# Side-chain replacements in a nanobody against an Arm DNA-binding domain-containing protein

The target was an Arm DNA-binding domain-containing protein from Pseudomonadota.

Target sequence: MRLTDIAVKNAKPSEKPTKISDGKGLYLLVHPNGSKYWQAAYRFDGKQKVYSIGTYPAVSLAEARTSLLEMKSLLASGIDPLQQKRL

Starting nanobody sequence (numbered sequentially): EVQLVESGGGLVQPGGSLRLSCAASGFTVSSSLMSWVRQAPGKGLEWVSYIGIHALMINYADSVKGRFTISRDNSKNTLYLQMNSLRAEDTASYYCARLAITKTERNVWGQGTLVTVSS

Predicted structure:
Amino acid sequence: MRLTDIAVKNAKPSEKPTKISDGKGLYLLVHPNGSKYWQAAYRFDGKQKVYSIGTYPAVSLAEARTSLLEMKSLLASGIDPLQQKRL
Amino acid sequence: EVQLVESGGGLVQPGGSLRLSCAASGFTVSSSLMSWVRQAPGKGLEWVSYIGIHALMINYADSVKGRFTISRDNSKNTLYLQMNSLRAEDTASYYCARLAITKTERNVWGQGTLVTVSS
Repeated sequence: MRLTDIAVKNAKPSEKPTKISDGKGLYLLVHPNGSKYWQAAYRFDGKQKVYSIGTYPAVSLAEARTSLLEMKSLLASGIDPLQQKRL
Repeated sequence: EVQLVESGGGLVQPGGSLRLSCAASGFTVSSSLMSWVRQAPGKGLEWVSYIGIHALMINYADSVKGRFTISRDNSKNTLYLQMNSLRAEDTASYYCARLAITKTERNVWGQGTLVTVSS
């Protein structure tokens, strides 16, 4: 089942980082300190990679889903979304 | 009736600057994944830069980082590429593109604008 805005807002930290999936590789990472980050898992050139979208609540659930679609479009065009992070 | 029209190309000396413009009609640039792509004479397409709906989705090819800046002006529905410290290797036709992010969209390309960097 996909996340709801209420579930994202109310997600509670644990002793270790917890990933809560929204599907299609998108998840909310809840750090023990209470910080919440949107990340997306993908593959490029046979390697598993993680794209950091941004921090909740500055980035909403809807905005994170849009960013996932943009990431997938870049991948379909042969572009690795992480190229900006080489340095 | 979706269209992209590039402009601002021309002849420039090495070390010079140009700003390319891409005027969009039939859709909103601020709501779209936009990209610049170039093709040097006799070569294949090379991705240059993209900008997504959120500011965190800005990136550049390594060959242009630090020299080129992608931006948009939402009030003019226009995408820009500021190109500084131009080199002979930057000589190419430059294309603006809207990349499809849903099943009901297709990629949209402009006709291109030629940039020649030469003494």

All structures and binding effects described here were predicted by computation, and none was measured in a laboratory.

## CDR1 and CDR3 against the target helix

The first trial combined L33Y in the binder's CDR1 with A100Q in its CDR3. L33 had rested against target E70 and L74, and the backbone of A100 had hydrogen-bonded to target S73. The pair was predicted to reduce affinity, so the starting design remained the template, the design on which the next trial was built. The variant could not be placed reliably on the target. Either larger side chain may have crowded the helix, but their effects were not separated.

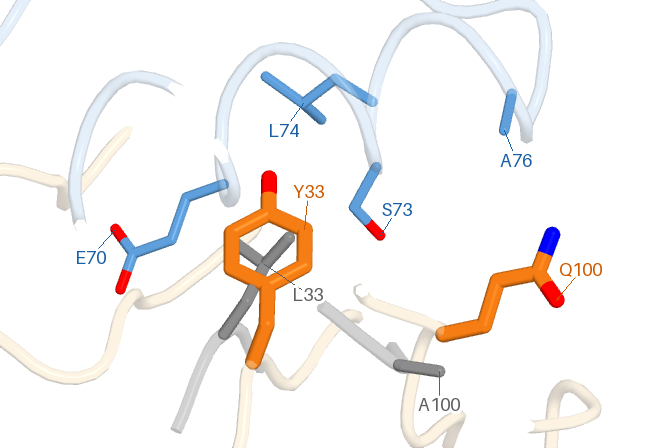
L33Y and A100Q near target E70, S73, L74 and A76, with old side chains in gray, new ones in orange and target residues in blue. The close-ups each come from a single predicted structure, whose polar contacts are dashed; the discussion ignores those that don't recur across predictions.

## CDR2 and the target's nonpolar surface

Y50A removed a binder ring that had contacted target L74 and I79, along with a hydrogen bond to the backbone of target P81. The predicted interaction was largely preserved, and the template was kept. A50 only grazed target L74, while binder M57 gained a contact with that leucine, which may have offset the loss.

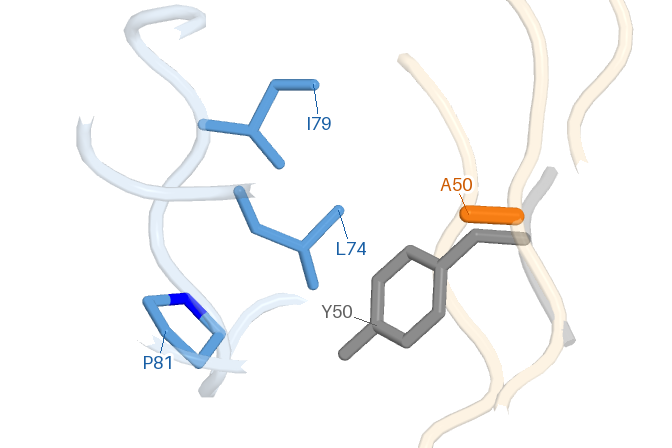
Y50A beside target L74, I79 and P81.

The next trial paired Y50G, at that same tyrosine, with L56Y, where the binder's leucine had only brushed target Y51 and I53. The computed effect was unfavorable for binding. No dependable arrangement of the complex emerged. Glycine may have loosened the base of CDR2, or the new tyrosine may have been too bulky for its site.

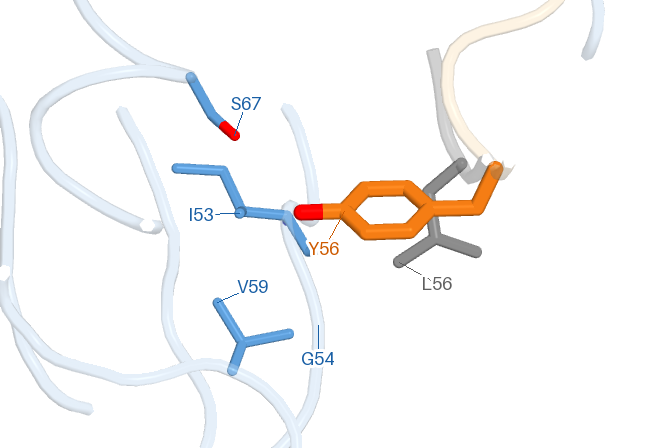
L56Y, laid onto the earlier design's pose, near target I53, G54, V59 and S67.

I58L altered a CDR2 residue that had made no persistent contact with the target. Following this replacement, the modelled complex showed improved binding, and the variant became the template. L58 also lacked a lasting contact, so direct interactions did not explain the gain. Moving the side-chain branch away from the backbone may have helped to position the neighboring binder residue, M57.

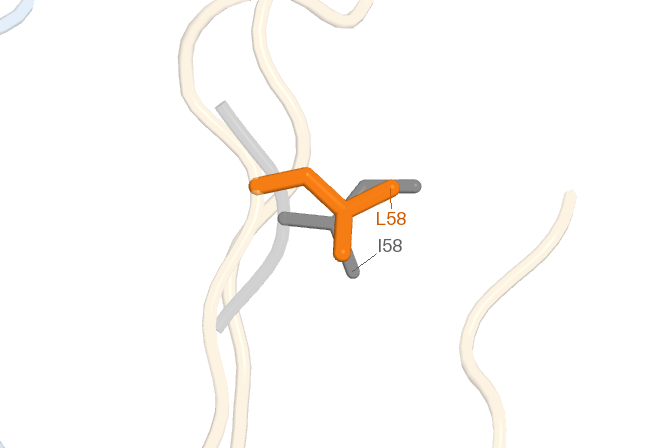
I58L, with no target residue close enough to be drawn.

M57Q replaced that methionine, which in the new template lay against target Y51, S67, E70 and M71. The variant was predicted to bind more weakly. Q57 found no stable partner, and contacts were also lost between binder I53 and target T66 and between binder L56 and target V59. Glutamine is similar in length to methionine, but its polar amide probably suited this partly nonpolar site less well.

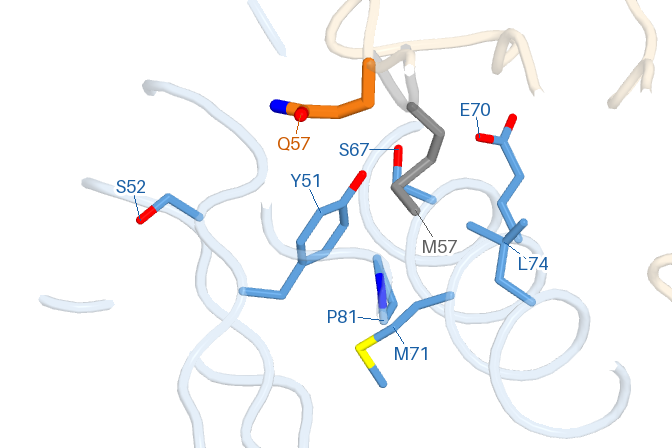
M57Q among target Y51, S52, S67, E70, M71, L74 and P81.

M57P put proline in place of the same methionine, next to target Y51 and M71. This was computed to be a strongly affinity-reducing change, and M57 was retained. The binding geometry was left uncertain. Proline lacks both the reach of methionine and a backbone amide hydrogen, so it may have emptied the site and distorted the loop.

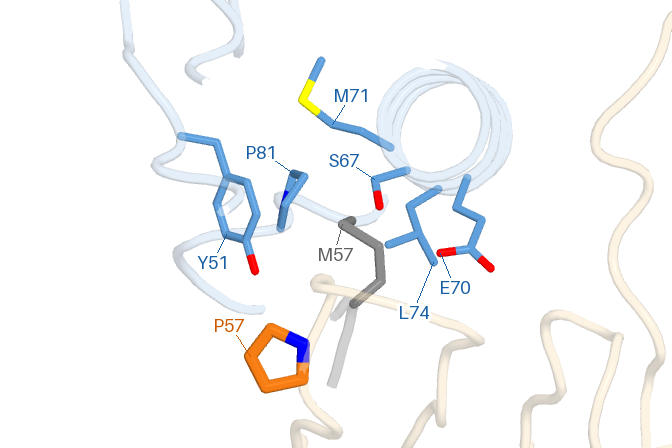
M57P with target Y51, S67, E70, M71, L74 and P81.

## CDR3 near target S73

A100R changed the binder alanine whose backbone had bonded to target S73. In this variant, the predicted interaction was weakened. No reliable complex was available to show why. A backbone hydrogen bond does not require a long side chain, and the bulk or charge of arginine may have disturbed the loop's approach.

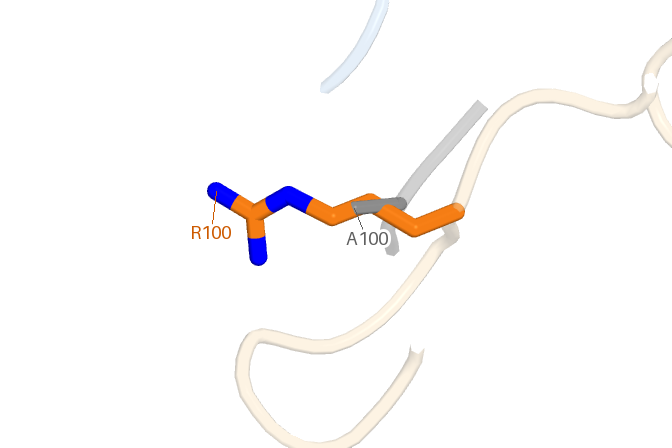
A100R, with no target residue within drawing range.

## CDR2 along the helix from target E63 to L74

H54N and L56I were introduced together. Binder H54 had lain against target E63 and T66, and binder L56 against target V59. The predicted effect was favorable for binding, and both replacements joined I58L in the template. N54 hydrogen-bonded to target E63, while I56 leaned on the same glutamate. Binder Y50 also gained packing against target P81, and binder N59 bonded to the backbone of target L82. The loop may have settled better as a whole, but neither replacement could be credited alone.

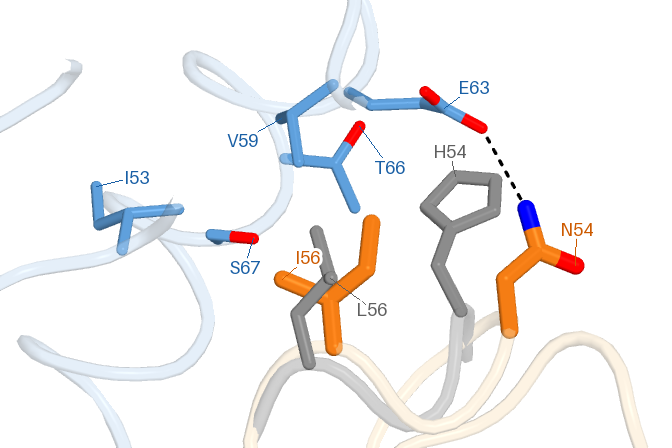
H54N and L56I near target I53, V59, E63, T66 and S67.

N54Y then exchanged the asparagine bonded to target E63 for tyrosine. The modelled complex showed improved binding, and Y54 was carried forward. The tyrosine covered target E63 and T66, and binder I56 reached target I53, although binder I53 lost its packing against target E70. A broad ring on the helix surface appeared to be worth more than the asparagine's hydrogen bond.

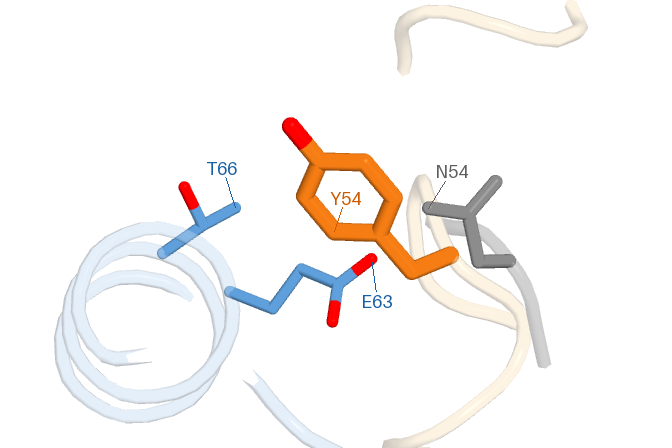
N54Y beside target E63 and T66.

Y50L replaced the binder tyrosine that touched target L74 and I79 and bonded to the backbone of target P81. The variant was expected to bind far more weakly. L50 retained only the contact with target L74, which binder M57 now touched and binder L33 no longer did. Framework residue W47 lost its packing against target S77 and its hydrogen bond to that residue's backbone. Because alanine had been tolerated in an earlier template, loss of the ring may not have been the whole cause. Leucine may also have forced a poorer arrangement around target L74.

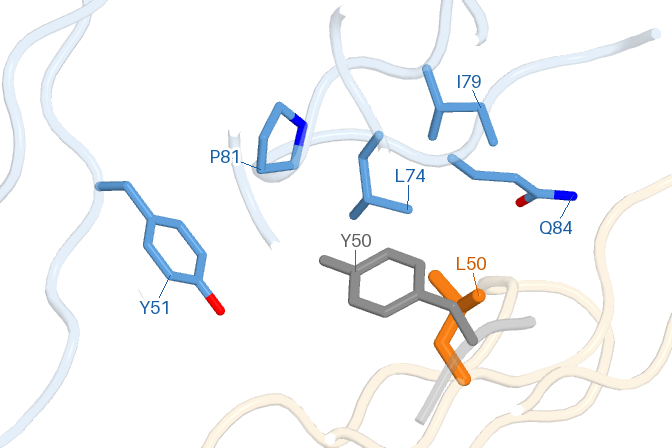
Y50L with target Y51, L74, I79, P81 and Q84.

The reversion Y54N was combined with N107G in CDR3. Y54 had covered target E63 and T66, whereas N107 had scarcely reached target S77. Together they were predicted to reduce affinity. N54 recovered the hydrogen bond to target E63, and G107 made no lasting contact. Binder I53 regained packing against target E70, while binder I56 left target I53. This reversal of the earlier contact changes implicated the missing ring, although glycine could have contributed.

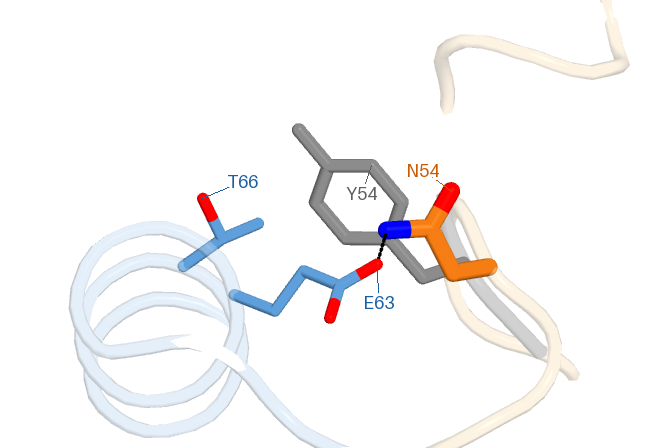
Y54N beside target E63 and T66.

Another trial joined Y50M to L99V. Binder Y50 had engaged target L74, I79 and P81, and binder L99 had lightly touched target S73, L74 and S77. The computed interaction was greatly weakened. M50 contacted only target L74, and V99 skimmed target S73. Binder N59 gained a contact with target Q84, but binder L33 and W47 parted from target L74 and S77, respectively. The resemblance to Y50L suggested a similar problem at position 50, without excluding a role for V99.

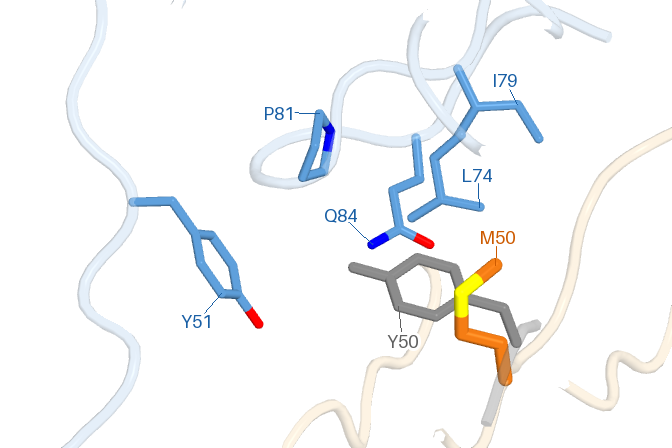
Y50M with target Y51, L74, I79, P81 and Q84.

Y54S placed a small polar residue where the binder's ring had met target E63 and T66. The predicted effect was unfavorable for binding, so Y54 stayed. S54 hardly reached target E63, and binder W47 lost its hold on target S77, although binder I53 again rested against target E70. Serine offered a hydroxyl but little surface, supporting the inference that this position benefited from broad packing.

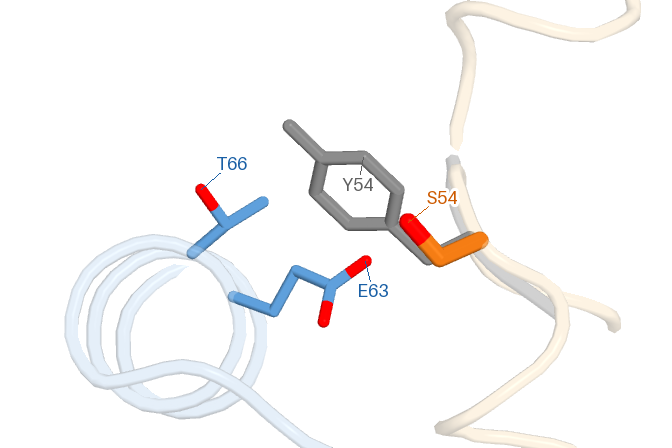
Y54S beside target E63 and T66.

## Contacts around target E70 to S77

L33F and M57S were tested together. Binder L33 had contacted target E70 and L74, and binder M57 had sat among target Y51, S67, E70 and M71. The modelled complex showed impaired binding. F33 kept the leucine's contacts and added target S73, while S57 hydrogen-bonded to target S67 and E70. Binder W47 separated from target S77, and binder Y50 from target I79. The new polar bonds may not have repaid the lost methionine packing, though the phenylalanine could also have been costly.

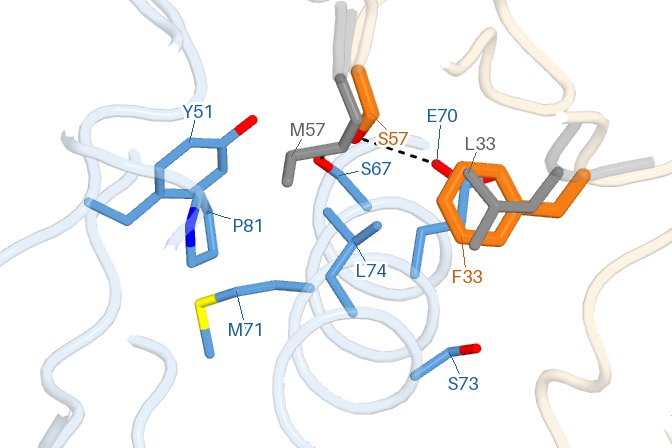
L33F and M57S among target Y51, S67, E70, M71, S73, L74 and P81.

G52I added a branched side chain at a CDR2 glycine that had made only glancing contact with target E70. The variant was predicted to bind far more weakly. Its position on the target could not be established with confidence. There may have been no room for isoleucine so near the helix, or the loop may have needed the backbone freedom of glycine.

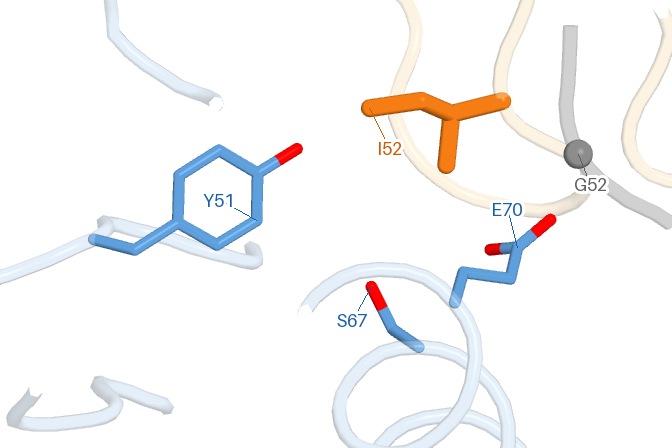
G52I near target Y51, S67 and E70.

L33I and Y54F altered the binder leucine at target E70 and L74 and the binder tyrosine at target E63 and T66. The combination was computed to be affinity-reducing. Both new residues kept those partners. Binder I53 shifted its packing from target T66 to E70, and target S77 lost its contacts with binder W47 while gaining a hydrogen bond to binder N107. These changes did not reveal whether the altered branching or the missing hydroxyl was responsible.

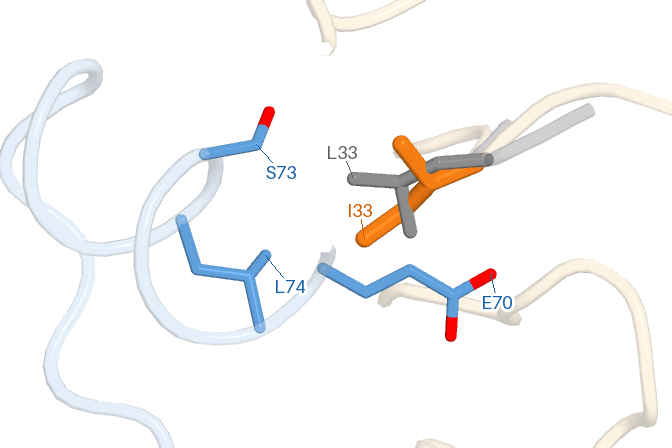
L33I beside target E70, S73 and L74.

L99H replaced the CDR3 leucine that lay loosely against target S73, L74 and S77. The predicted interaction was essentially preserved, and the replacement was not adopted. H99 hydrogen-bonded to target S77, but binder W47 lost its contacts there, and binder N59 lost its bond to the backbone of target L82. The gains and losses plausibly cancelled.

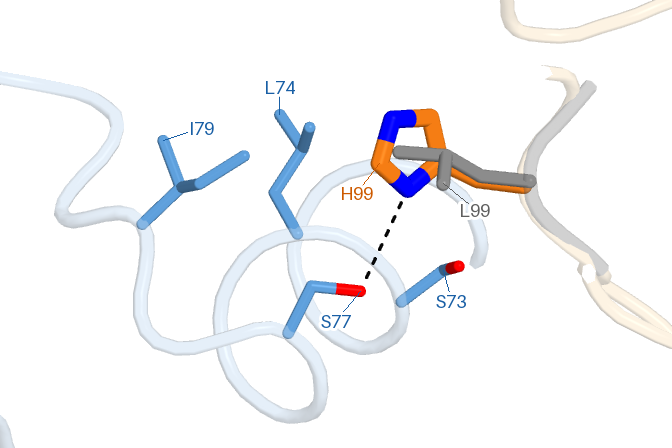
L99H near target S73, L74, S77 and I79.

L33M was paired with A100P, changing the binder leucine at target E70 and L74 and the binder alanine bonded to target S73. The computed effect was favorable for binding, and both entered the template. M33 and P100 maintained those interactions, and binder I101 gained packing against target L69, although binder W47 lost target S77 and binder Y50 lost target I79. Proline may have stiffened CDR3 in a suitable shape, and flexible methionine may have fitted the helix better, but neither was tested alone.

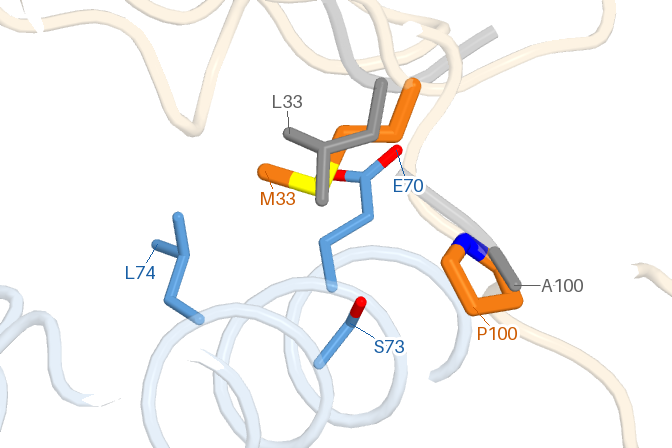
L33M and A100P beside target E70, S73 and L74.

## The interface as a whole

The best design carried L33M, H54Y, L56I, I58L and A100P. Its predicted binding was far better than that of the starting nanobody, and its interface was modelled with confidence.

Final sequence: EVQLVESGGGLVQPGGSLRLSCAASGFTVSSSMMSWVRQAPGKGLEWVSYIGIYAIMLNYADSVKGRFTISRDNSKNTLYLQMNSLRAEDTASYYCARLPITKTERNVWGQGTLVTVSS

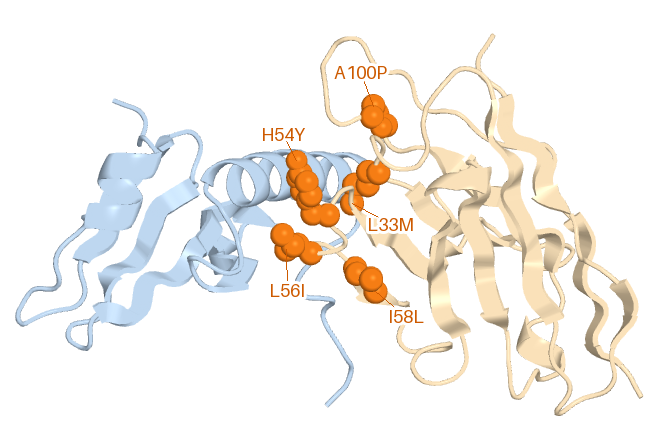
The final complex, with the target in pale blue, the binder in pale orange and side chains that differ from the start as orange spheres.

The predictions favored a binder that packed closely along the target helix from E63 to L74 and reached nearby target Y51, V59 and I79. CDR2 carried much of this interface. Position 54 did best with tyrosine over target E63 and T66, position 57 with long, nonpolar methionine, and position 52 with glycine. Binder I53 and I56 added aliphatic contacts, and leucine was preferred at 58 without steadily touching the target. Binder Y50 and W47 covered target L74 and I79, respectively. In CDR1 and CDR3, the predictions favored M33 together with P100, keeping the backbone bond to target S73 and placing binder I101 against target L69 and E70.

The predictions argued against isoleucine at binder position 52, polar residues or proline at 57, small polar residues at 54, and arginine at 100. Leucine at 50 was strongly disfavored, although alanine was tolerated in the starting design. Aromatic residues at 33 and methionine or glycine at 50 also fared poorly, but were tested only alongside other replacements. New hydrogen bonds did not reliably improve predicted binding when they came at the expense of existing packing.